# Reshaping a minibinder against a DinB-like protein

Our target is the DinB-like domain-containing protein from Shouchella clausii.

Target sequence: MTYAAFSYARMANEQTLQTIPAEKHDIIPAGFKNSVHWNYGHILVIADHVLGHAPTFEKTIPKEYYHPFAKGSSPLQWTDKVPSIETLQEAAAKQQQAAQKLATETGGTEKTAPFTLRGQSFQTVDELLSIVAFHEGMHYRTLLHYSNLFSN

Starting binder: MPFGDPETDALVAAVEEAARREGPRAAYRMFRDNLDRFSAEQLREYYDYYLFEADEGDPGQIAFLNILFALMYRDDLGMSEEELERRALPDPR

Here is the predicted structure of the unmutated complex.
């Protein structure tokens, strides 16, 4: 059940990324804090962190991606080499395979280390997938905004 | 605060306020000086929350997130104490 929501959000984000011209991926438009490139990396880092609370999850996102795509970072402040969108798309494909494997092999009911937000604990594979899907839905809305802005 | 441990929540609020009033270096020093007040589990819970929920418009929350990141990954990234302090201090501009 919850893998379907995660899978849909990931597919929606991938399809939306493809509607945005590559030359626009690093632009920070007026009124935005970040770029398409940053938002795409951020999605992967958050999913890696949250799903990593499951002991059987195969984490695929390098630790060095966490800082450049964390909240409070910005493409204007990037001092380190950051992965390209193409590298991130390869990482996303591997991550989706790892998430699918996690969901199917555990049946969603495997207990995990708790991921806690505002006193609400997420501590099964299904619960982790649900909060990741929620987060990626918020970024899907953000990517749609970029797509509309750059559609000329 | 979202966690319900009043002692550590109050300390985090003070760290955030130090960042807002005096800058991220002051926040780092206040947190470092009080690190022993936090369990490893509490630090993970704060990191979970701030990584997911931090308000990008609040320099206090962003400063605390940068501190948590540096602490959670310092050994894995091979950071010296000077490098930890530098990365905990986001661009002031």
């Amino acid at each position: 059940m919850t893998y379907a929501a995660f899978s849909y959000a990931r597919m929606a984000n991938e399809q939306t990324l493809q509607t945005i011209p590559a030359e626009k991926h690093d632009i920070i438009p007026a009124g935005f804090k970040n770029s398409v490139h940053w938002n795409y990396g951020h999605i992967l880092v958050i999913a890696d962190h949250v799903l990593g609370h499951a002991p059987t999850f195969e984490k695929t996102i390098p630790k060095e991606y966490y800082h450049p795509f964390a909240k409070g970072s910005s493409p204007l402040q990037w001092t380190d080499k950051v992965p390209s969108i193409e590298t991130l798309q390869e990482a996303a494909a591997k991550q989706q395979q790892a998430a699918q494997k996690l969901a199917t092999e555990t049946g969603g009911t495997e207990k995990t280390a708790p991921f806690t937000l505002r006193g609400q604990s997420f501590q099964t594979v299904d619960e982790l997938l649900s909060i990741v899907a929620f987060h990626e839905g918020m970024h899907y809305r953000t990517l749609l905004h970029y797509s509309n802005l750059f559609s000329n | 605060m979202p966690f319900g441990d009043p002692e550590t929540d109050a300390l985090v609020a003070a760290v955030e306020e130090a960042a807002r009033r005096e800058g991220p270096r002051a926040a780092y020093r206040m947190f470092r000086d009080n690190l022993d007040r936090f369990s490893a589990e509490q630090l993970r819970e704060y990191y979970d929350y701030y990584l997911f929920e931090a308000d990008e418009g609040d320099p206090g929350q962003i400063a605390f997130l940068n501190i948590l990141f540096a602490l959670m990954y310092r050994d894995d990234l091979g950071m010296s104490e000077e490098e930890l302090e530098r990365r905990a201090l986001p661009d002031p501009r």

Every structure and binding outcome here comes from prediction, and nothing has been measured.

## Step 1: Y50D

We begin with Y50D in the binder's third helix, and the modelled interface deteriorates sharply. Tyr50 only grazes the target's Lys71, yet with aspartate there is no reliable bound arrangement. Contacts hardly explain this; perhaps the ring supports the binder's own fold.

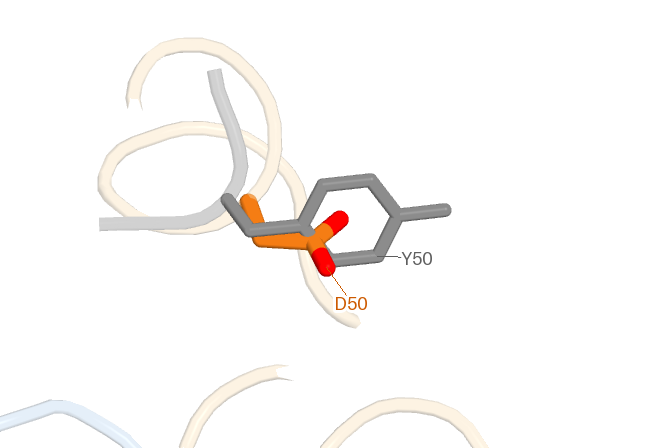
Y50D, with the old side chain gray and the new one orange; target residues are blue in close-ups, but none is near enough here. Dashes in these pictures mark polar contacts in a single prediction; the text goes by what most predictions agree on, which may be fewer bonds.

## Step 2: Y47D

Y47D, in the same helix, ranks far lower than the start. Tyr47 rests against the target's His49, and without it the docking becomes uncertain. A short, charged side chain probably cannot stand in for that broad ring.

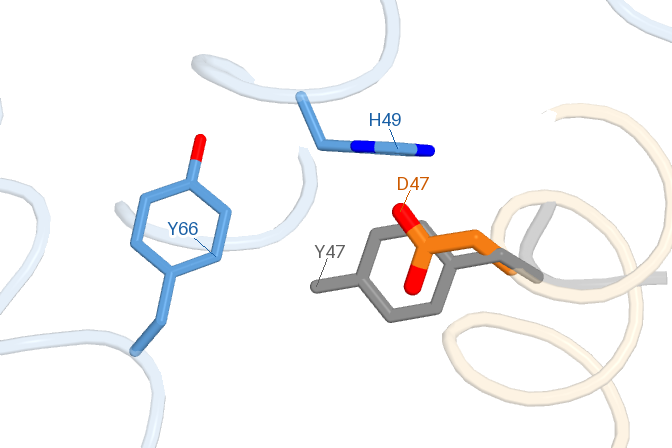
Y47D with the target's His49 and Tyr66.

## Step 3: F3L and D48N

Together, F3L and D48N are predicted to diminish binding. Phe3, in a loop, brushes the target's Thr116, while Asp48, on helix 3, hydrogen-bonds to its His49 and His53 and lies against Phe115. The variant has no dependable placement, and we cannot tell which replacement is responsible.

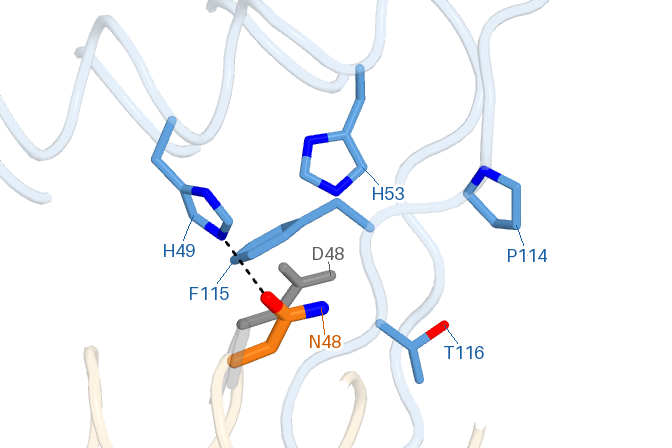
D48N with the target's His49, His53 and Phe115.

## Step 4: F52I and E56L

With F52I and E56L, the design ranks far lower. Phe52, on helix 3, nestles among the target's Ile46, Phe115, Leu117, Ile131 and His135, and Glu56, in the following loop, leans on its Lys71. No convincing complex emerges. Isoleucine may underfill that largely hydrophobic pocket, though the loop change could matter too.

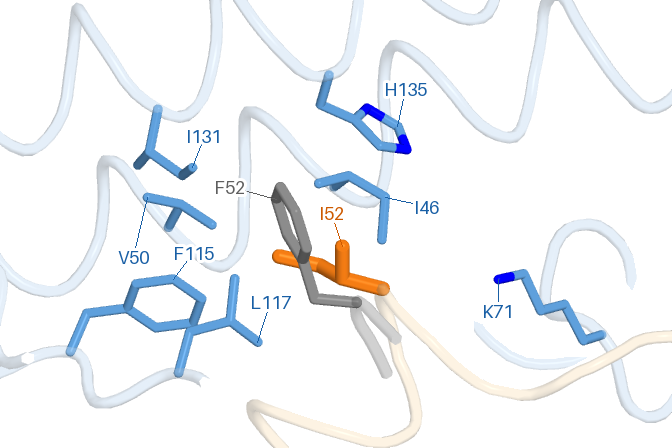
F52I with the target's Ile46, Phe115, Leu117, Ile131 and His135.

## Step 5: D48T

Now take D48T alone: the modelled interface improves. Threonine keeps the hydrogen bonds to the target's His49 and His53 and adds packing against His49, plausibly because it offers both a hydroxyl and a methyl group. Nearby, the binder's Arg44, Glu45 and Glu53 pick up contacts, while Phe52 loses the target's Phe115. This becomes the current lead.

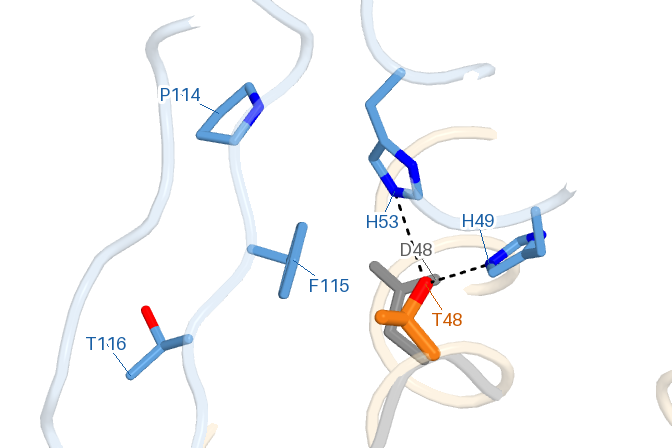
D48T with the target's His49, His53 and Phe115.

## Step 6: R44K and F69R

R44K with F69R ranks level with the current lead, so neither is kept. On helix 3, Lys44 still meets the target's His53 but lacks arginine's hydrogen bond to the Pro114 backbone. On helix 4, Arg69 touches the target's Ala70 instead of its Tyr66, which the binder's Tyr73 now contacts, perhaps compensating.

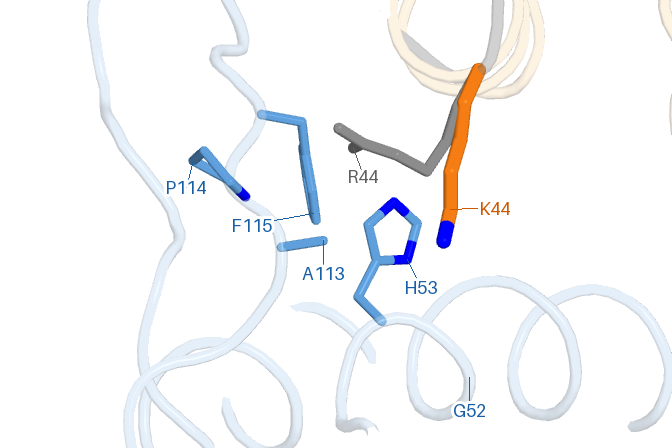
R44K with the target's His53, Ala113 and Pro114.

## Step 7: R93F

R93F leaves the modelled interface essentially unchanged. Neither residue at the binder's tail holds a lasting contact with the target, so the ring presumably has nothing to grip. We keep arginine.

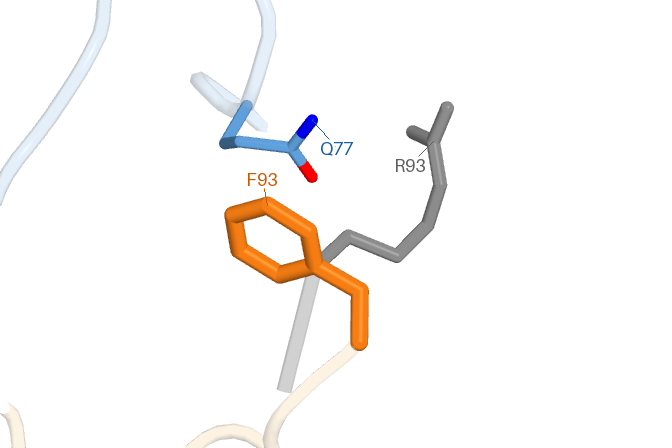
R93F with the target's Gln77.

## Step 8: L65N

L65N, on helix 4, is predicted to diminish binding greatly. Leu65 only skims the target's Lys71, yet asparagine leaves the binder's placement unresolved. The leucine may matter more for holding the binder's helices together.

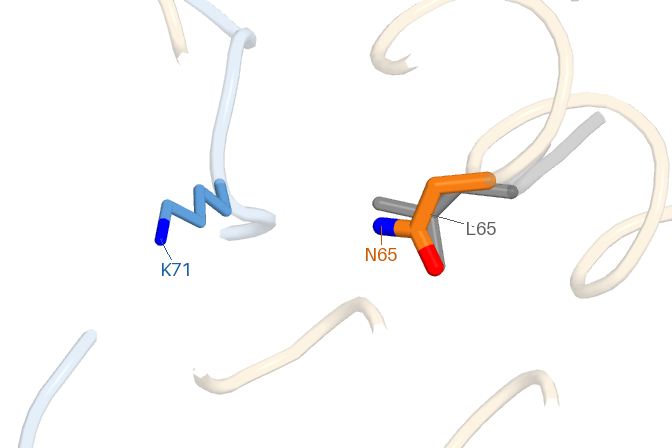
L65N with the target's Lys71.

## Step 9: L65E

At the same position, L65E also ranks lower than the current lead, though less drastically. Glutamate makes glancing contact with the target's Ala70 and Lys71, forming no salt bridge. Both polar replacements lose ground, which suggests a need for hydrophobic bulk.

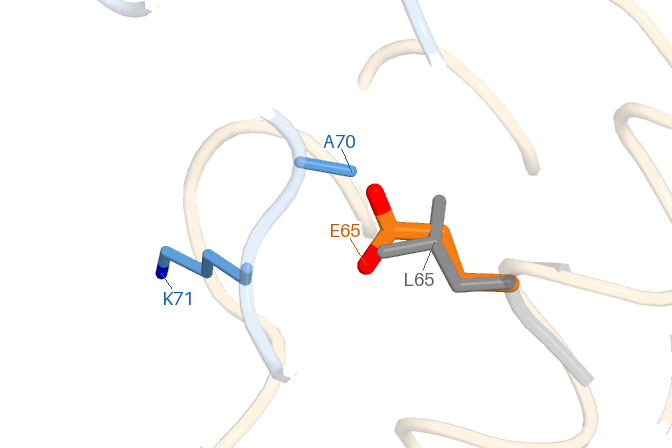
L65E with the target's Ala70 and Lys71.

## Step 10: E45W and N66Q

Combine E45W with N66Q, and the modelled interface deteriorates. On helix 3, tryptophan lies against the target's Phe115, as glutamate did. On helix 4, glutamine trades a faint touch on the target's His67 for one on Gly72. These contacts offer no clear reason for the decline.

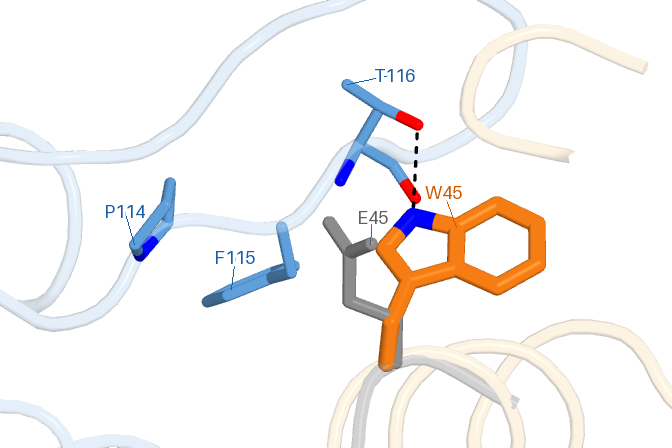
E45W with the target's Pro114, Phe115 and Thr116.

## Step 11: R87N

R87N, on helix 5, makes little difference to the ranking. Arg87 has a salt bridge to the target's Asp80 and a backbone hydrogen bond with its His67; asparagine sustains neither. Those links appear dispensable, but the current lead stands.

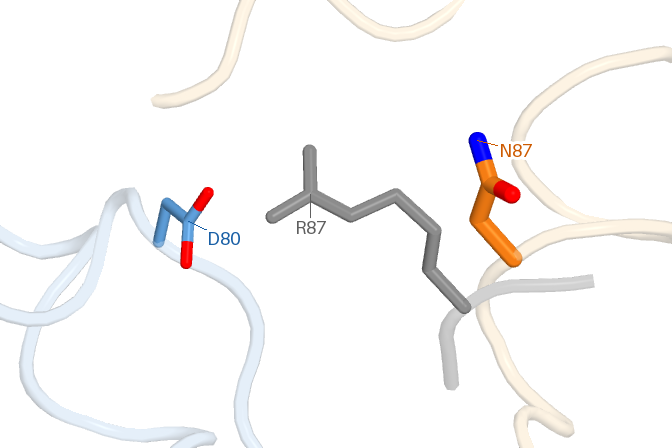
R87N with the target's Asp80.

## Step 12: A88Y

Next door, A88Y is predicted to boost binding substantially. Alanine scarcely reaches the target's His67, whereas tyrosine packs against it. The larger ring likely fills an empty space, outweighing the loss of the hydrogen bond from the binder's Arg44 to the target's Pro114. We carry Tyr88 forward.

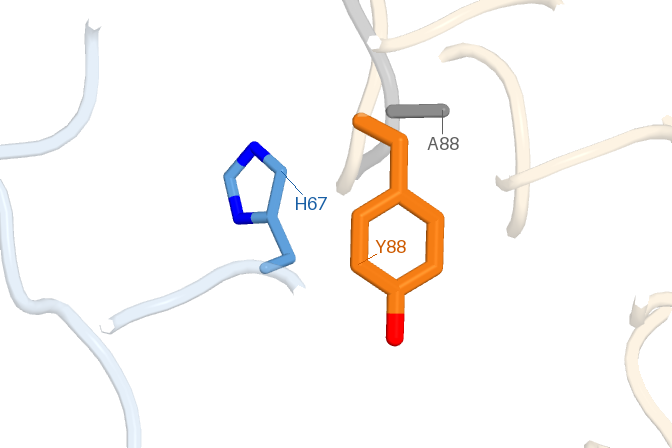
A88Y with the target's His67.

## Step 13: E45D and E56Y

E45D plus E56Y ranks lower than the current lead. The shorter Asp45 loosens its hold on the target's Phe115. Tyr56 reaches the target's Trp38 and Asn34, but gives up glutamate's salt bridge to Lys33 and hydrogen bond to the Gly72 backbone. The binder's Thr48 also loses its bond to the target's His53. Any of these losses could contribute.

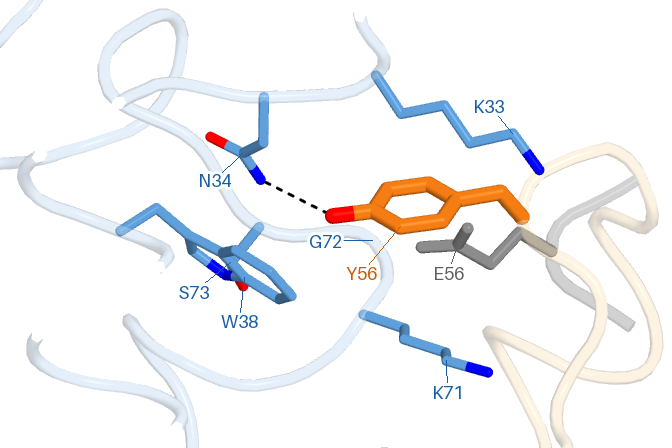
E56Y with the target's Lys33, Asn34, Trp38 and Lys71.

## Step 14: A54S

Predicted binding holds steady with A54S, in the loop after helix 3. Both residues make a backbone hydrogen bond with the target's Lys71, so the added hydroxyl seems to offer nothing. Alanine stays.

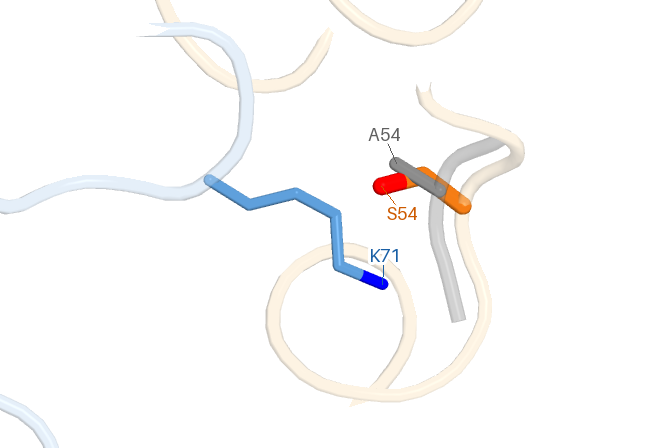
A54S with the target's Lys71.

## Step 15: L51S

L51S, on helix 3, ranks about the same as the current lead and is set aside. Leucine packs against the target's Ile46 and His49, while serine just grazes Ile46 and Lys71. New contacts from the binder's Leu65 and Tyr73 may offset the loss.

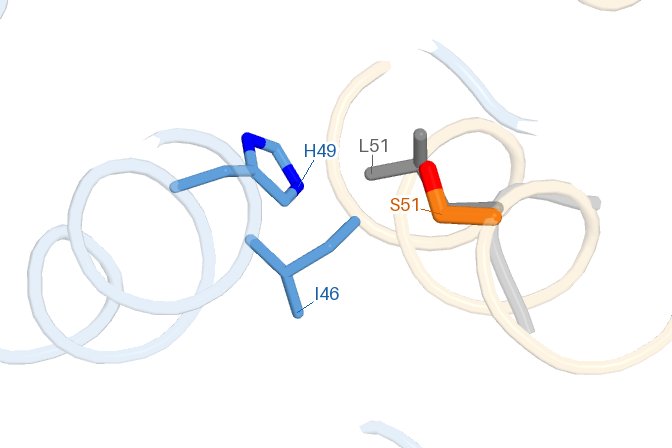
L51S with the target's Ile46 and His49.

## Step 16: L51M and N66Y

When L51M joins N66Y, the modelled interface improves. Methionine preserves leucine's contacts with the target's Ile46 and His49. Where asparagine only brushed the target's His67, the binder's new Tyr66 packs against it and hydrogen-bonds to the backbone of Lys71 and Ser73. The binder's Arg44 also regains its bond to Pro114. The tyrosine is a tempting explanation, but neither replacement is tested alone. Both enter the current lead.

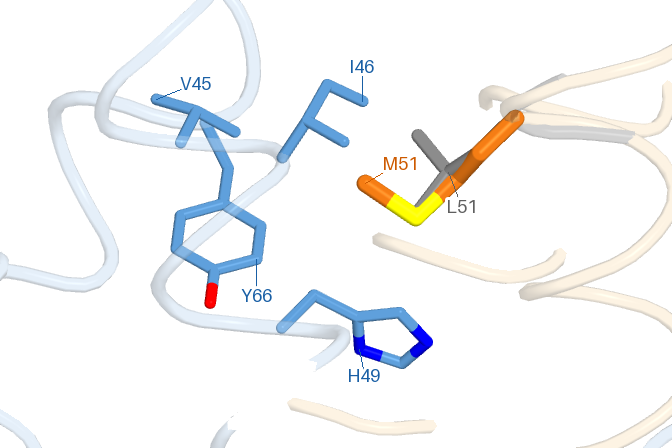
L51M with the target's Val45, Ile46, His49 and Tyr66.

## Step 17: M51F

M51F ranks far lower. Phenylalanine keeps the target's Ile46 and His49 and adds its Val45, Tyr66 and Ala70, so more contact need not help. Since serine, leucine and methionine all seem acceptable, the rigid ring may crowd this spot.

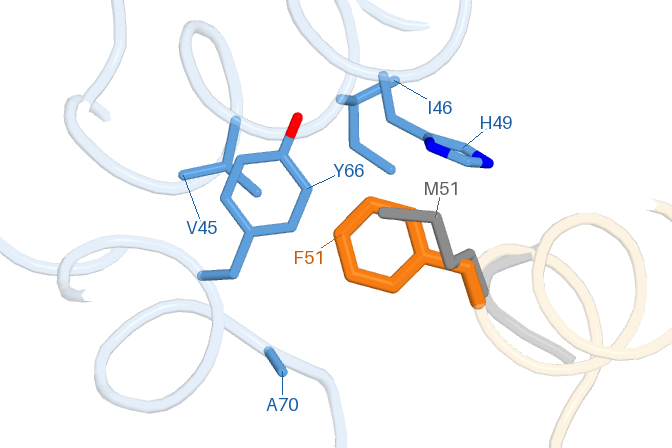
M51F with the target's Val45, Ile46, His49, Tyr66 and Ala70.

## Step 18: F52Y and E56P

F52Y with E56P is predicted to diminish binding. Tyr52 keeps phenylalanine's contacts but brings a hydroxyl into mostly nonpolar surroundings. Pro56 abandons the salt bridge to the target's Lys33 and the packing on Lys71. Either could be costly, and neither is kept.

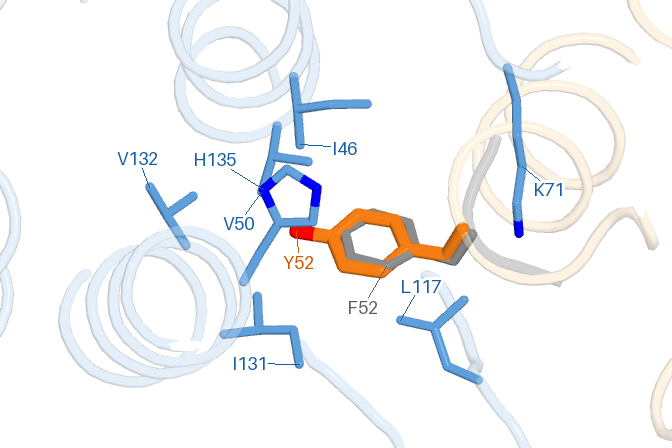
F52Y with the target's Ile46, Val50, Leu117, Ile131 and His135.

## The resulting design

Our best design comes from step 16 and carries D48T, L51M, N66Y and A88Y. It ranks far higher than the start, with a confidently predicted interface.

Final binder: MPFGDPETDALVAAVEEAARREGPRAAYRMFRDNLDRFSAEQLREYYTYYMFEADEGDPGQIAFLYILFALMYRDDLGMSEEELERRYLPDPR

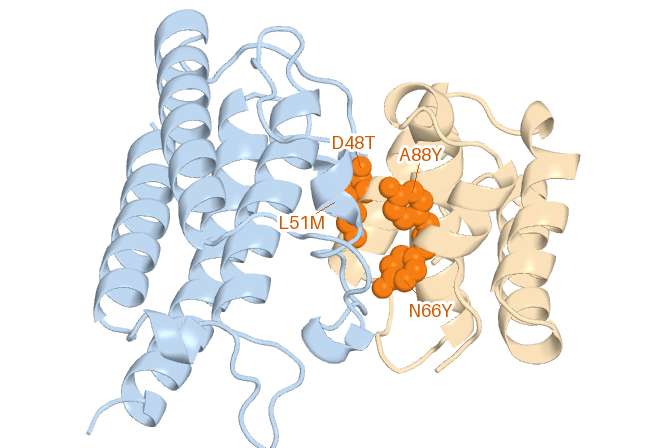
The final complex, target pale blue and binder pale orange, with side chains that differ from the start as orange spheres.

## What this target wants

Along the binder's third helix, the predictions favor an aromatic Tyr47 against the target's His49, and a small, hydrogen-bonding Thr48 between His49 and His53. Position 51 accepts small or flexible side chains. Phe52 fills the pocket formed by the target's Ile46, Val50, Leu117, Ile131 and His135, and Glu56 pairs with its Lys33. Both look worth keeping, although they are only ever changed alongside another residue.

The target's His67 appears to welcome aromatic partners. The binder's Tyr88 gives the largest predicted gain, and its Tyr66, introduced together with Met51, adds packing and hydrogen bonds to the target's backbone.

The predictions argue against aspartate at binder positions 47 and 50, phenylalanine at 51, and polar replacements for Leu65. Tyr50 and Leu65 leave us with a caution: a residue that hardly meets the target can still be essential to the modelled complex.